User: What is the target?

Expert: It is a bacterial DUF2442 domain-containing protein, possibly just one domain of it. The site is made mostly of strands and loops, and mixes nonpolar side chains, glycines and charged residues, most of them acidic.

User: Here is the target sequence: MGILAAAADERVADVRFDEDRLIVDLMDGRTIAVPLAWYPRLFEATPAQRAHWEKIGAGYGIHWPDIDEDLSTEGLLRGAPAPRVKAA

The starting design is a helical minibinder of 91 residues: NSEEELEKMKEKIFEILSKLLDAVEKDDEEKMRKYMREFEKAISELANKFPEESPEYSKKAYVIFRLYRRYKKMKKKLIRIIRELMRKLRQ

Predicted starting complex, target first:
Amino acid sequence: MGILAAAADERVADVRFDEDRLIVDLMDGRTIAVPLAWYPRLFEATPAQRAHWEKIGAGYGIHWPDIDEDLSTEGLLRGAPAPRVKAA
Amino acid sequence: NSEEELEKMKEKIFEILSKLLDAVEKDDEEKMRKYMREFEKAISELANKFPEESPEYSKKAYVIFRLYRRYKKMKKKLIRIIRELMRKLRQ
């Protein structure tokens, strides 16, 4: 049996963490897992800070108020890298 | 019908954005907070009811929220992006 989806839906359904990964479930049933090391603020956050997230942009973004971090589902799906290491 | 409801919801978002734009231009942080909350609620309702039609608006809403949190540094860009979304809502 396959999923009879009419279209993709990139809105966040849930945000989870394991030992070293950020895990994001989308409304269309896809799950994205990325290393926490890609996002230093999330990597250094406590479990309570990580758990305190909210949807923004109708679920096309995730905001963590305690650490002032934002991620988009589009960026997660594209494998957006960590911010540039060097400024001028 | 569905099409009329979609247009009514888009018009509601347009009106909220107009008030938000005015608050940003006047540096009225209390009103900015108020209309940002109304905006997120309205855009979420649109996305829930019309998930196939809403992504272009929702993606710009994400950008608006990011710029809003850095409003004192990003005021000009915030104004520009709000106006862009307002134009898309009336296309």

Expert: Its second and third helices face the site. Every structure and outcome here is a computed prediction, untested by experiment.

User: Binder N48 hydrogen-bonds to target R11, while R69 rests on target H63 and forms salt bridges with D68 and D70. How do N48->Q and R69->K together change affinity?

Expert: They probably lower it. K69 keeps the same partners, but Q48 hardly reaches R11. The lost hydrogen bond may be the cost, though the two replacements are not tested apart.

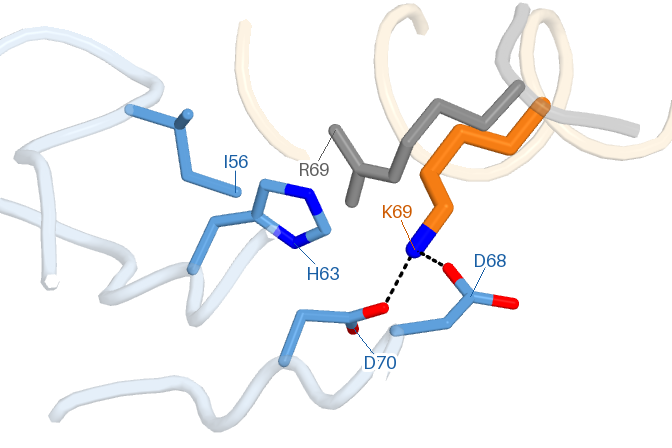
R69->K, with the old side chain gray, the new one orange, and target I56, H63, D68 and D70 blue. In every panel, a dashed line is a polar contact in that particular model; the description keeps to bonds found in a majority of the models.

User: Binder E40 touches target I56 and hydrogen-bonds to the backbone of G57 and A58. Binder Y62 lies against target I56, G61, L71 and S72, hydrogen-bonding to the S72 backbone. Do E40->K and Y62->E do anything to binding?

Expert: Yes, they are predicted to weaken it greatly, and the mutant has no reliable pose. Plausibly, lysine cannot take over as a hydrogen-bond acceptor, and glutamate suits a largely nonpolar patch poorly.

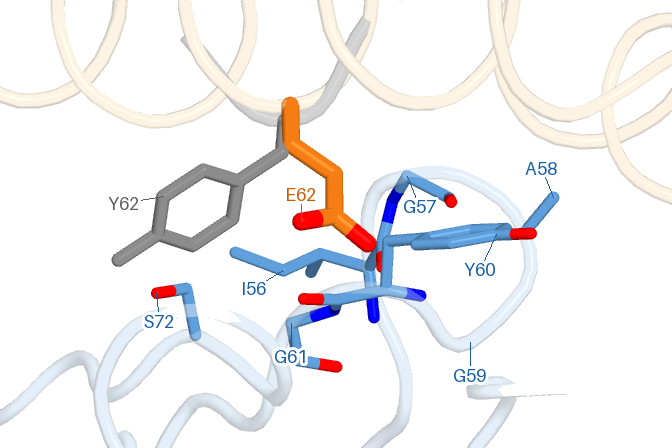
Y62->E, laid onto the earlier design's pose, near target I56, G61 and S72.

User: Binder R66 leans on target D70. Explain what R66->A does alongside Y62->F.

Expert: The pair impairs predicted binding. F62 keeps the ring's packing and A66 still touches D70, but the hydrogen bonds to target S72 and R11 disappear. Those losses or the shorter side chain at 66 could be responsible.

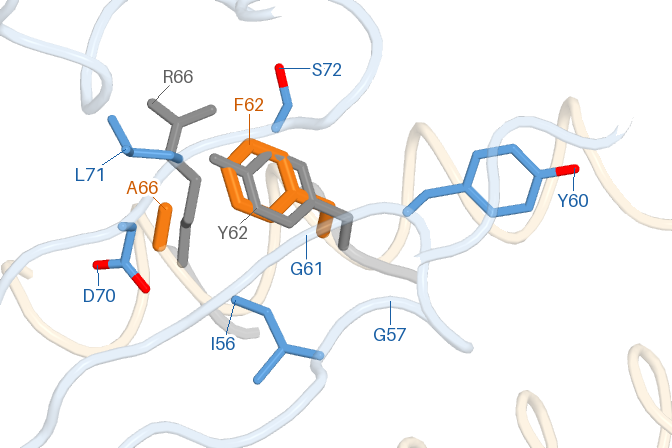
Y62->F and R66->A, with target I56, D70, L71 and S72.

User: The backbone of binder A47 hydrogen-bonds to target R11. How does A47->G change affinity?

Expert: It probably lowers it sharply. That bond survives, but binder E40, N48 and R70 lose polar links to target G57, R11 and D70, respectively. Flexible glycine may loosen the second helix and disturb the wider interface.

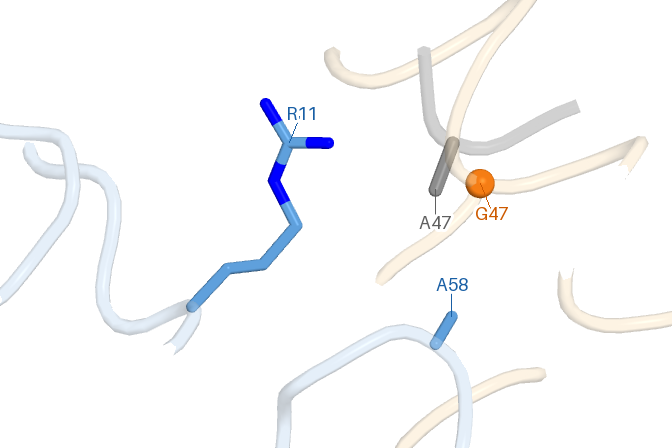
A47->G, beside target R11 and A58.

User: Binder P55 touches target Y60, and R70 pairs with target D68 and D70 near the positive R41. Do P55->E and R70->K affect binding at all?

Expert: Not really; the prediction is about the same, so the starting design stays. E55 still touches Y60 but sits near the target's like-charged E10, and K70 bridges only to D68. Lysine seems a workable stand-in here.

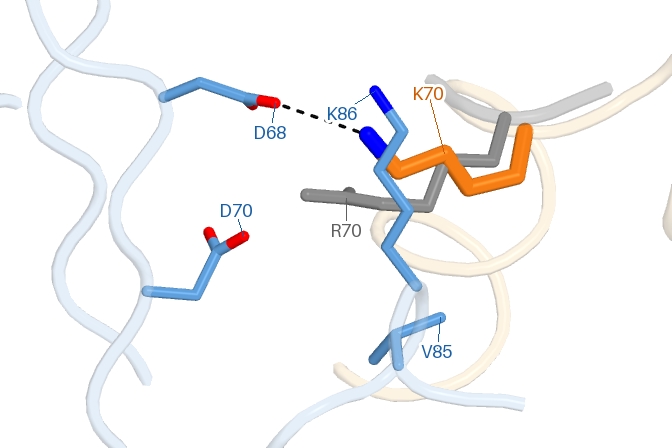
R70->K, with target D68 and D70.

User: Binder F65 sits against target I56. Explain what F65->H does together with R69->I, at the arginine contacting target H63, D68 and D70.

Expert: They enhance predicted binding, and this mutant becomes the best design so far. H65 keeps I56, and I69 keeps H63 while giving up the salt bridges. Binder R66 now bridges to target D70, and binder I43 and A47 settle against target A58 and R11. A snugger overall fit may explain the gain, but neither replacement can be credited alone.

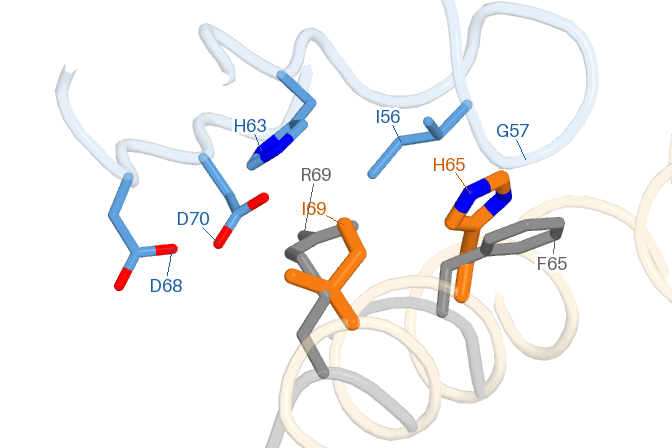
R69->I and F65->H, with target I56, H63, D68 and D70.

User: On that design, binder S58 touches target Y60. How does S58->A change affinity?

Expert: It probably raises it, and the replacement joins H65 and I69 in the best design so far. The alanine still meets Y60, and binder K59 gains a salt bridge to target E10, although Y62 loses its hydrogen bond to target S72. Alanine favors helices and may suit the aromatic neighbor better than a hydroxyl does.

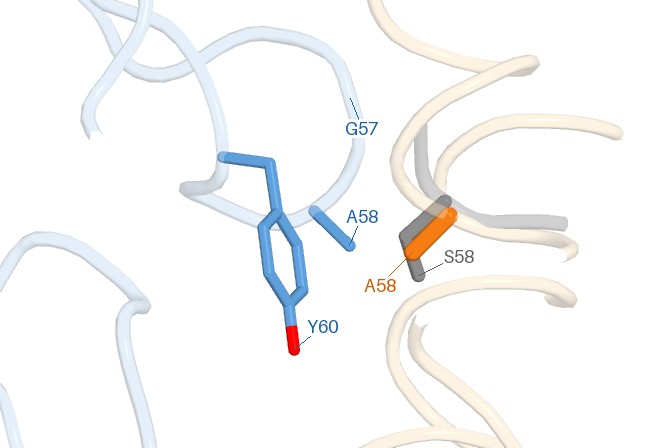
Binder S58->A, with target G57, A58 and Y60.

User: Binder N48 still bonds to target R11, and Y62 covers target I56, G61, L71 and S72. Do N48->D and Y62->D do anything to binding?

Expert: Yes, modelled binding is far weaker. D48 forms a salt bridge with R11, but D62 abandons the tyrosine's patch and touches only target Y60. Losing the ring's broad contact likely outweighs the new charge pair.

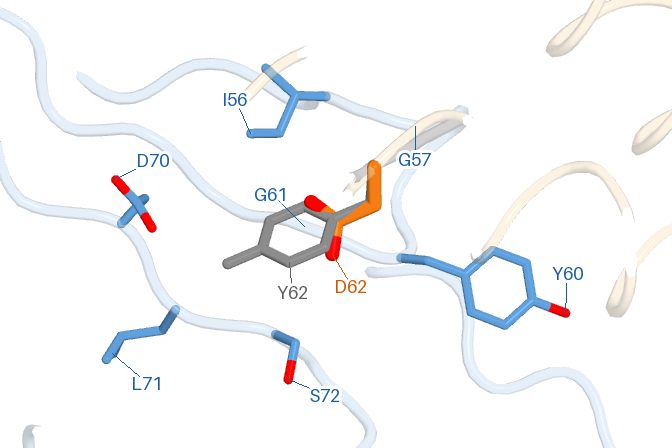
Y62->D, with target I56, Y60, G61, L71 and S72.

User: Binder F50, in a loop, has no lasting target contact, while R66 pairs with target D70. Explain what F50->Q and R66->S do.

Expert: They leave predicted binding about unchanged and are not kept. Q50 stays off the target, S66 hydrogen-bonds to D70, and binder H65 gains a bond to the backbone of target G57. These may offset the lost salt bridges to target D70 and E10.

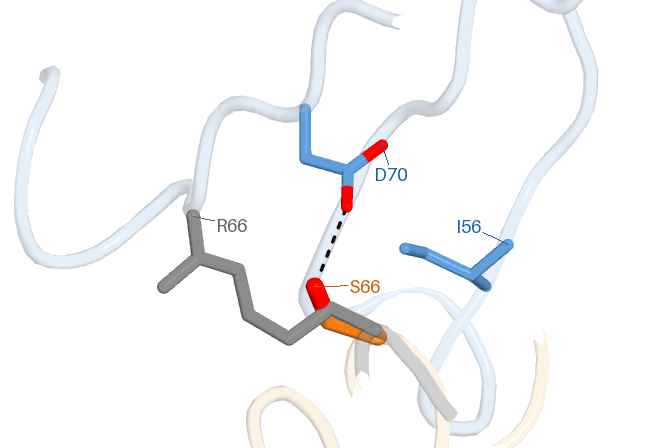
R66->S, with target I56 and D70.

User: Binder A61 only grazes target G57, and R70 bridges to target D68 and D70. How do A61->S and R70->D change affinity?

Expert: They probably lower it a great deal. S61 gains a hydrogen bond to the G57 backbone, but the new aspartate finds no stable partner. The lost salt bridges are a likely cause, though this pair alone cannot show that.

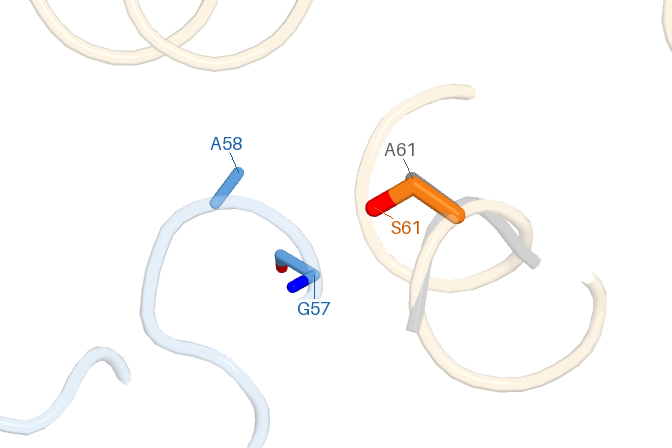
A61->S, beside target G57 and A58.

User: Does R70->D by itself, opposite those same target aspartates, do anything to binding?

Expert: Yes, it is predicted to weaken it severely, so the charge reversal is enough without S61. The binder's aspartate again holds no contact, presumably repelled by the acidic pair. Binder K73 picks up a salt bridge to target D68, which does not make up the loss.

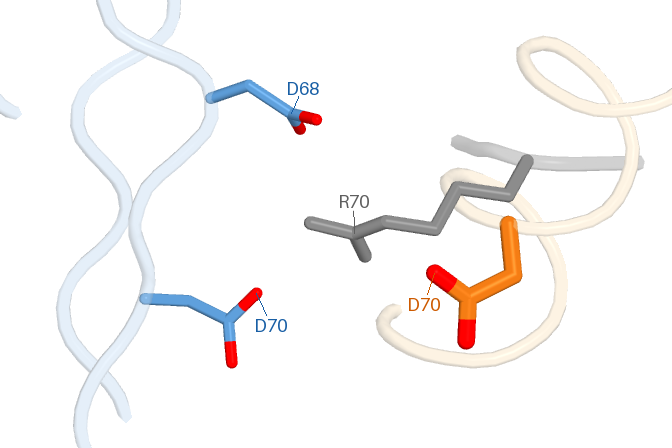
Binder R70->D, with target D68 and D70.

User: Explain what E40->Q does, where the binder's glutamate meets target I56 and the backbone of G57 and A58.

Expert: It badly impairs computed binding. Though similar in size, glutamine keeps none of those contacts. A carboxylate accepts hydrogen bonds from backbone NH groups more strongly than a neutral amide, which may be what this loop needs.

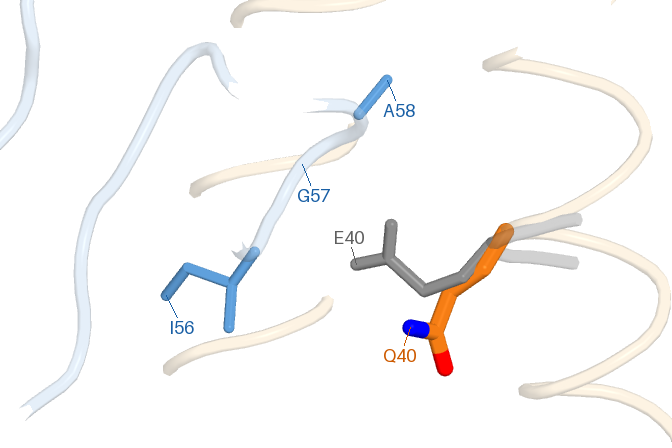
E40->Q, with target I56, G57 and A58.

User: Binder K59 pairs with target E10 and touches Y60 and E74. How does affinity change with K59->P plus R70->G, at the arginine bridging target D68 and D70?

Expert: It probably falls steeply. P59 retains only Y60, and G70 loses hold of the target. Both replacements remove salt bridges and tend to destabilize helices, so either could contribute.

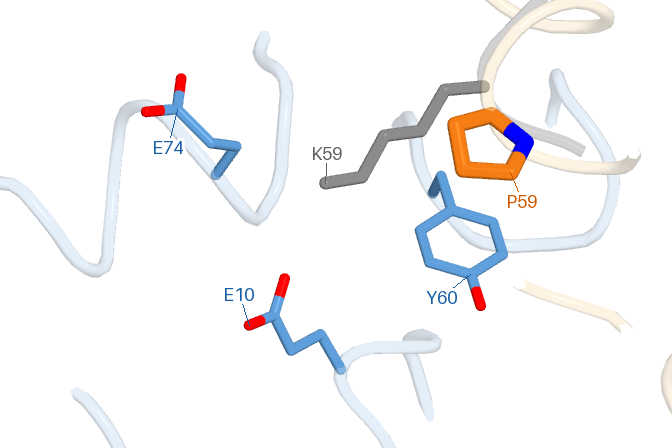
K59->P, with target E10, Y60 and E74.

User: Binder I43 touches target A58, and the binder's own A58 touches target Y60. Do I43->V and A58->V make any difference?

Expert: Yes, binding is expected to be much weaker. Both valines keep their partners while nearby contacts shuffle, so the contacts offer no clear explanation. A branched side chain may fit poorly at binder position 58, but it is not tested alone.

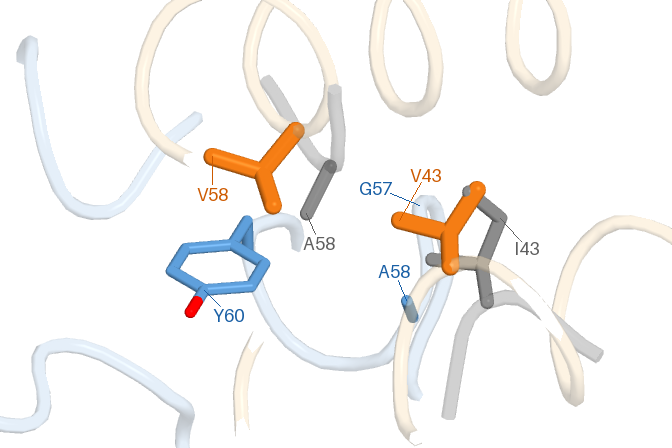
Binder A58->V and I43->V, with target G57, A58 and Y60.

User: Binder E40 holds the target backbone at G57 and A58, and Y62 spans target I56, G61, L71 and S72. Explain what E40->M and Y62->M do.

Expert: They greatly impair predicted binding, leaving no trustworthy pose to read contacts from. Methionine offers neither a carboxylate nor a flat ring, so two anchors may be lost at once.

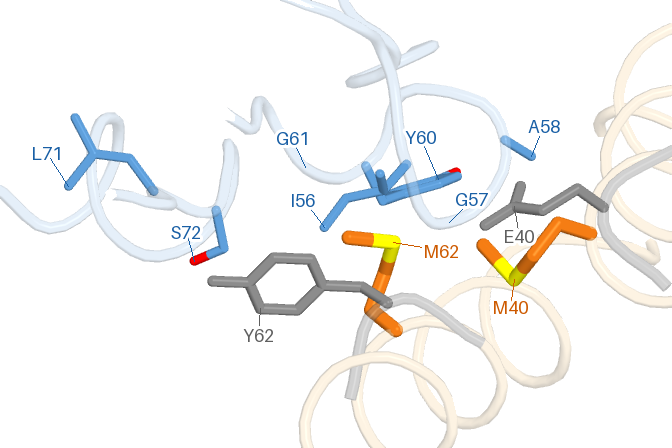
Y62->M and E40->M, laid onto the earlier design's pose, with target I56, G57, A58 and L71.

User: At those same positions, with the same starting contacts, how do E40->S and Y62->L change affinity?

Expert: They probably lower it. S40 makes no lasting contact, and L62 touches target I56, Y60 and G61 but no longer L71 or S72, suggesting that it only partly fills the ring's place. The contacts do not explain why this drop is milder than with E40->Q alone.

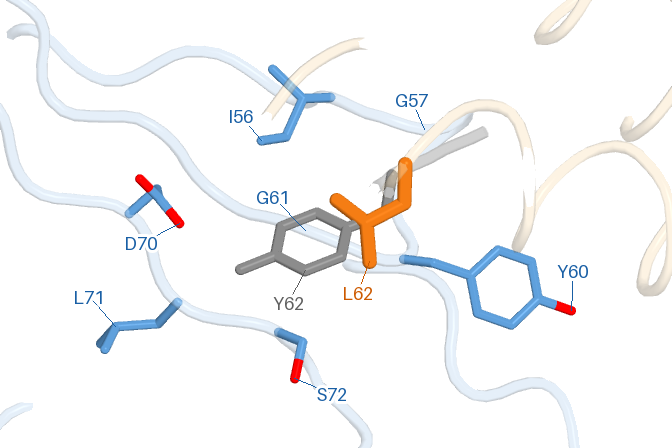
Y62->L, with target I56, Y60, G61, L71 and S72.

User: Which design is best overall?

Expert: The one carrying S58->A, F65->H and R69->I, which is predicted to bind far better than the start and has a confidently modelled interface. Its sequence is: NSEEELEKMKEKIFEILSKLLDAVEKDDEEKMRKYMREFEKAISELANKFPEESPEYAKKAYVIHRLYIRYKKMKKKLIRIIRELMRKLRQ

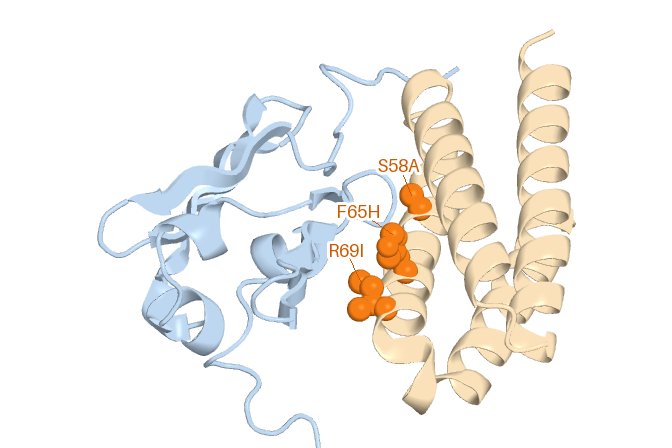
The final complex, with the target pale blue, the binder pale orange, and side chains that differ from the start as orange spheres.

User: What does this target want from a binder?

Expert: On the binder's second helix, the predictions favor glutamate at 40 to hold the backbone of target G57 and A58, and alanine over glycine at 47, beside target R11. N48 also bonds to R11, though its worth is never isolated.

On the third helix, they favor tyrosine at 62 across target I56, G61, L71 and S72; every mutant lacking it fares worse, although each carries a second replacement. They also favor a positive side chain at 70 facing target D68 and D70, and a small nonpolar alanine at 58 against target Y60, with K59 reaching target E10. Histidine at 65 and isoleucine at 69 do well together, against target I56 and H63, so not every salt bridge needs keeping. Binder positions 50, 55 and 66 appear more tolerant.

The predictions argue against an acid at 70, losing the carboxylate at 40, giving up the ring at 62, and putting glycine or proline in the middle of the contacting helices.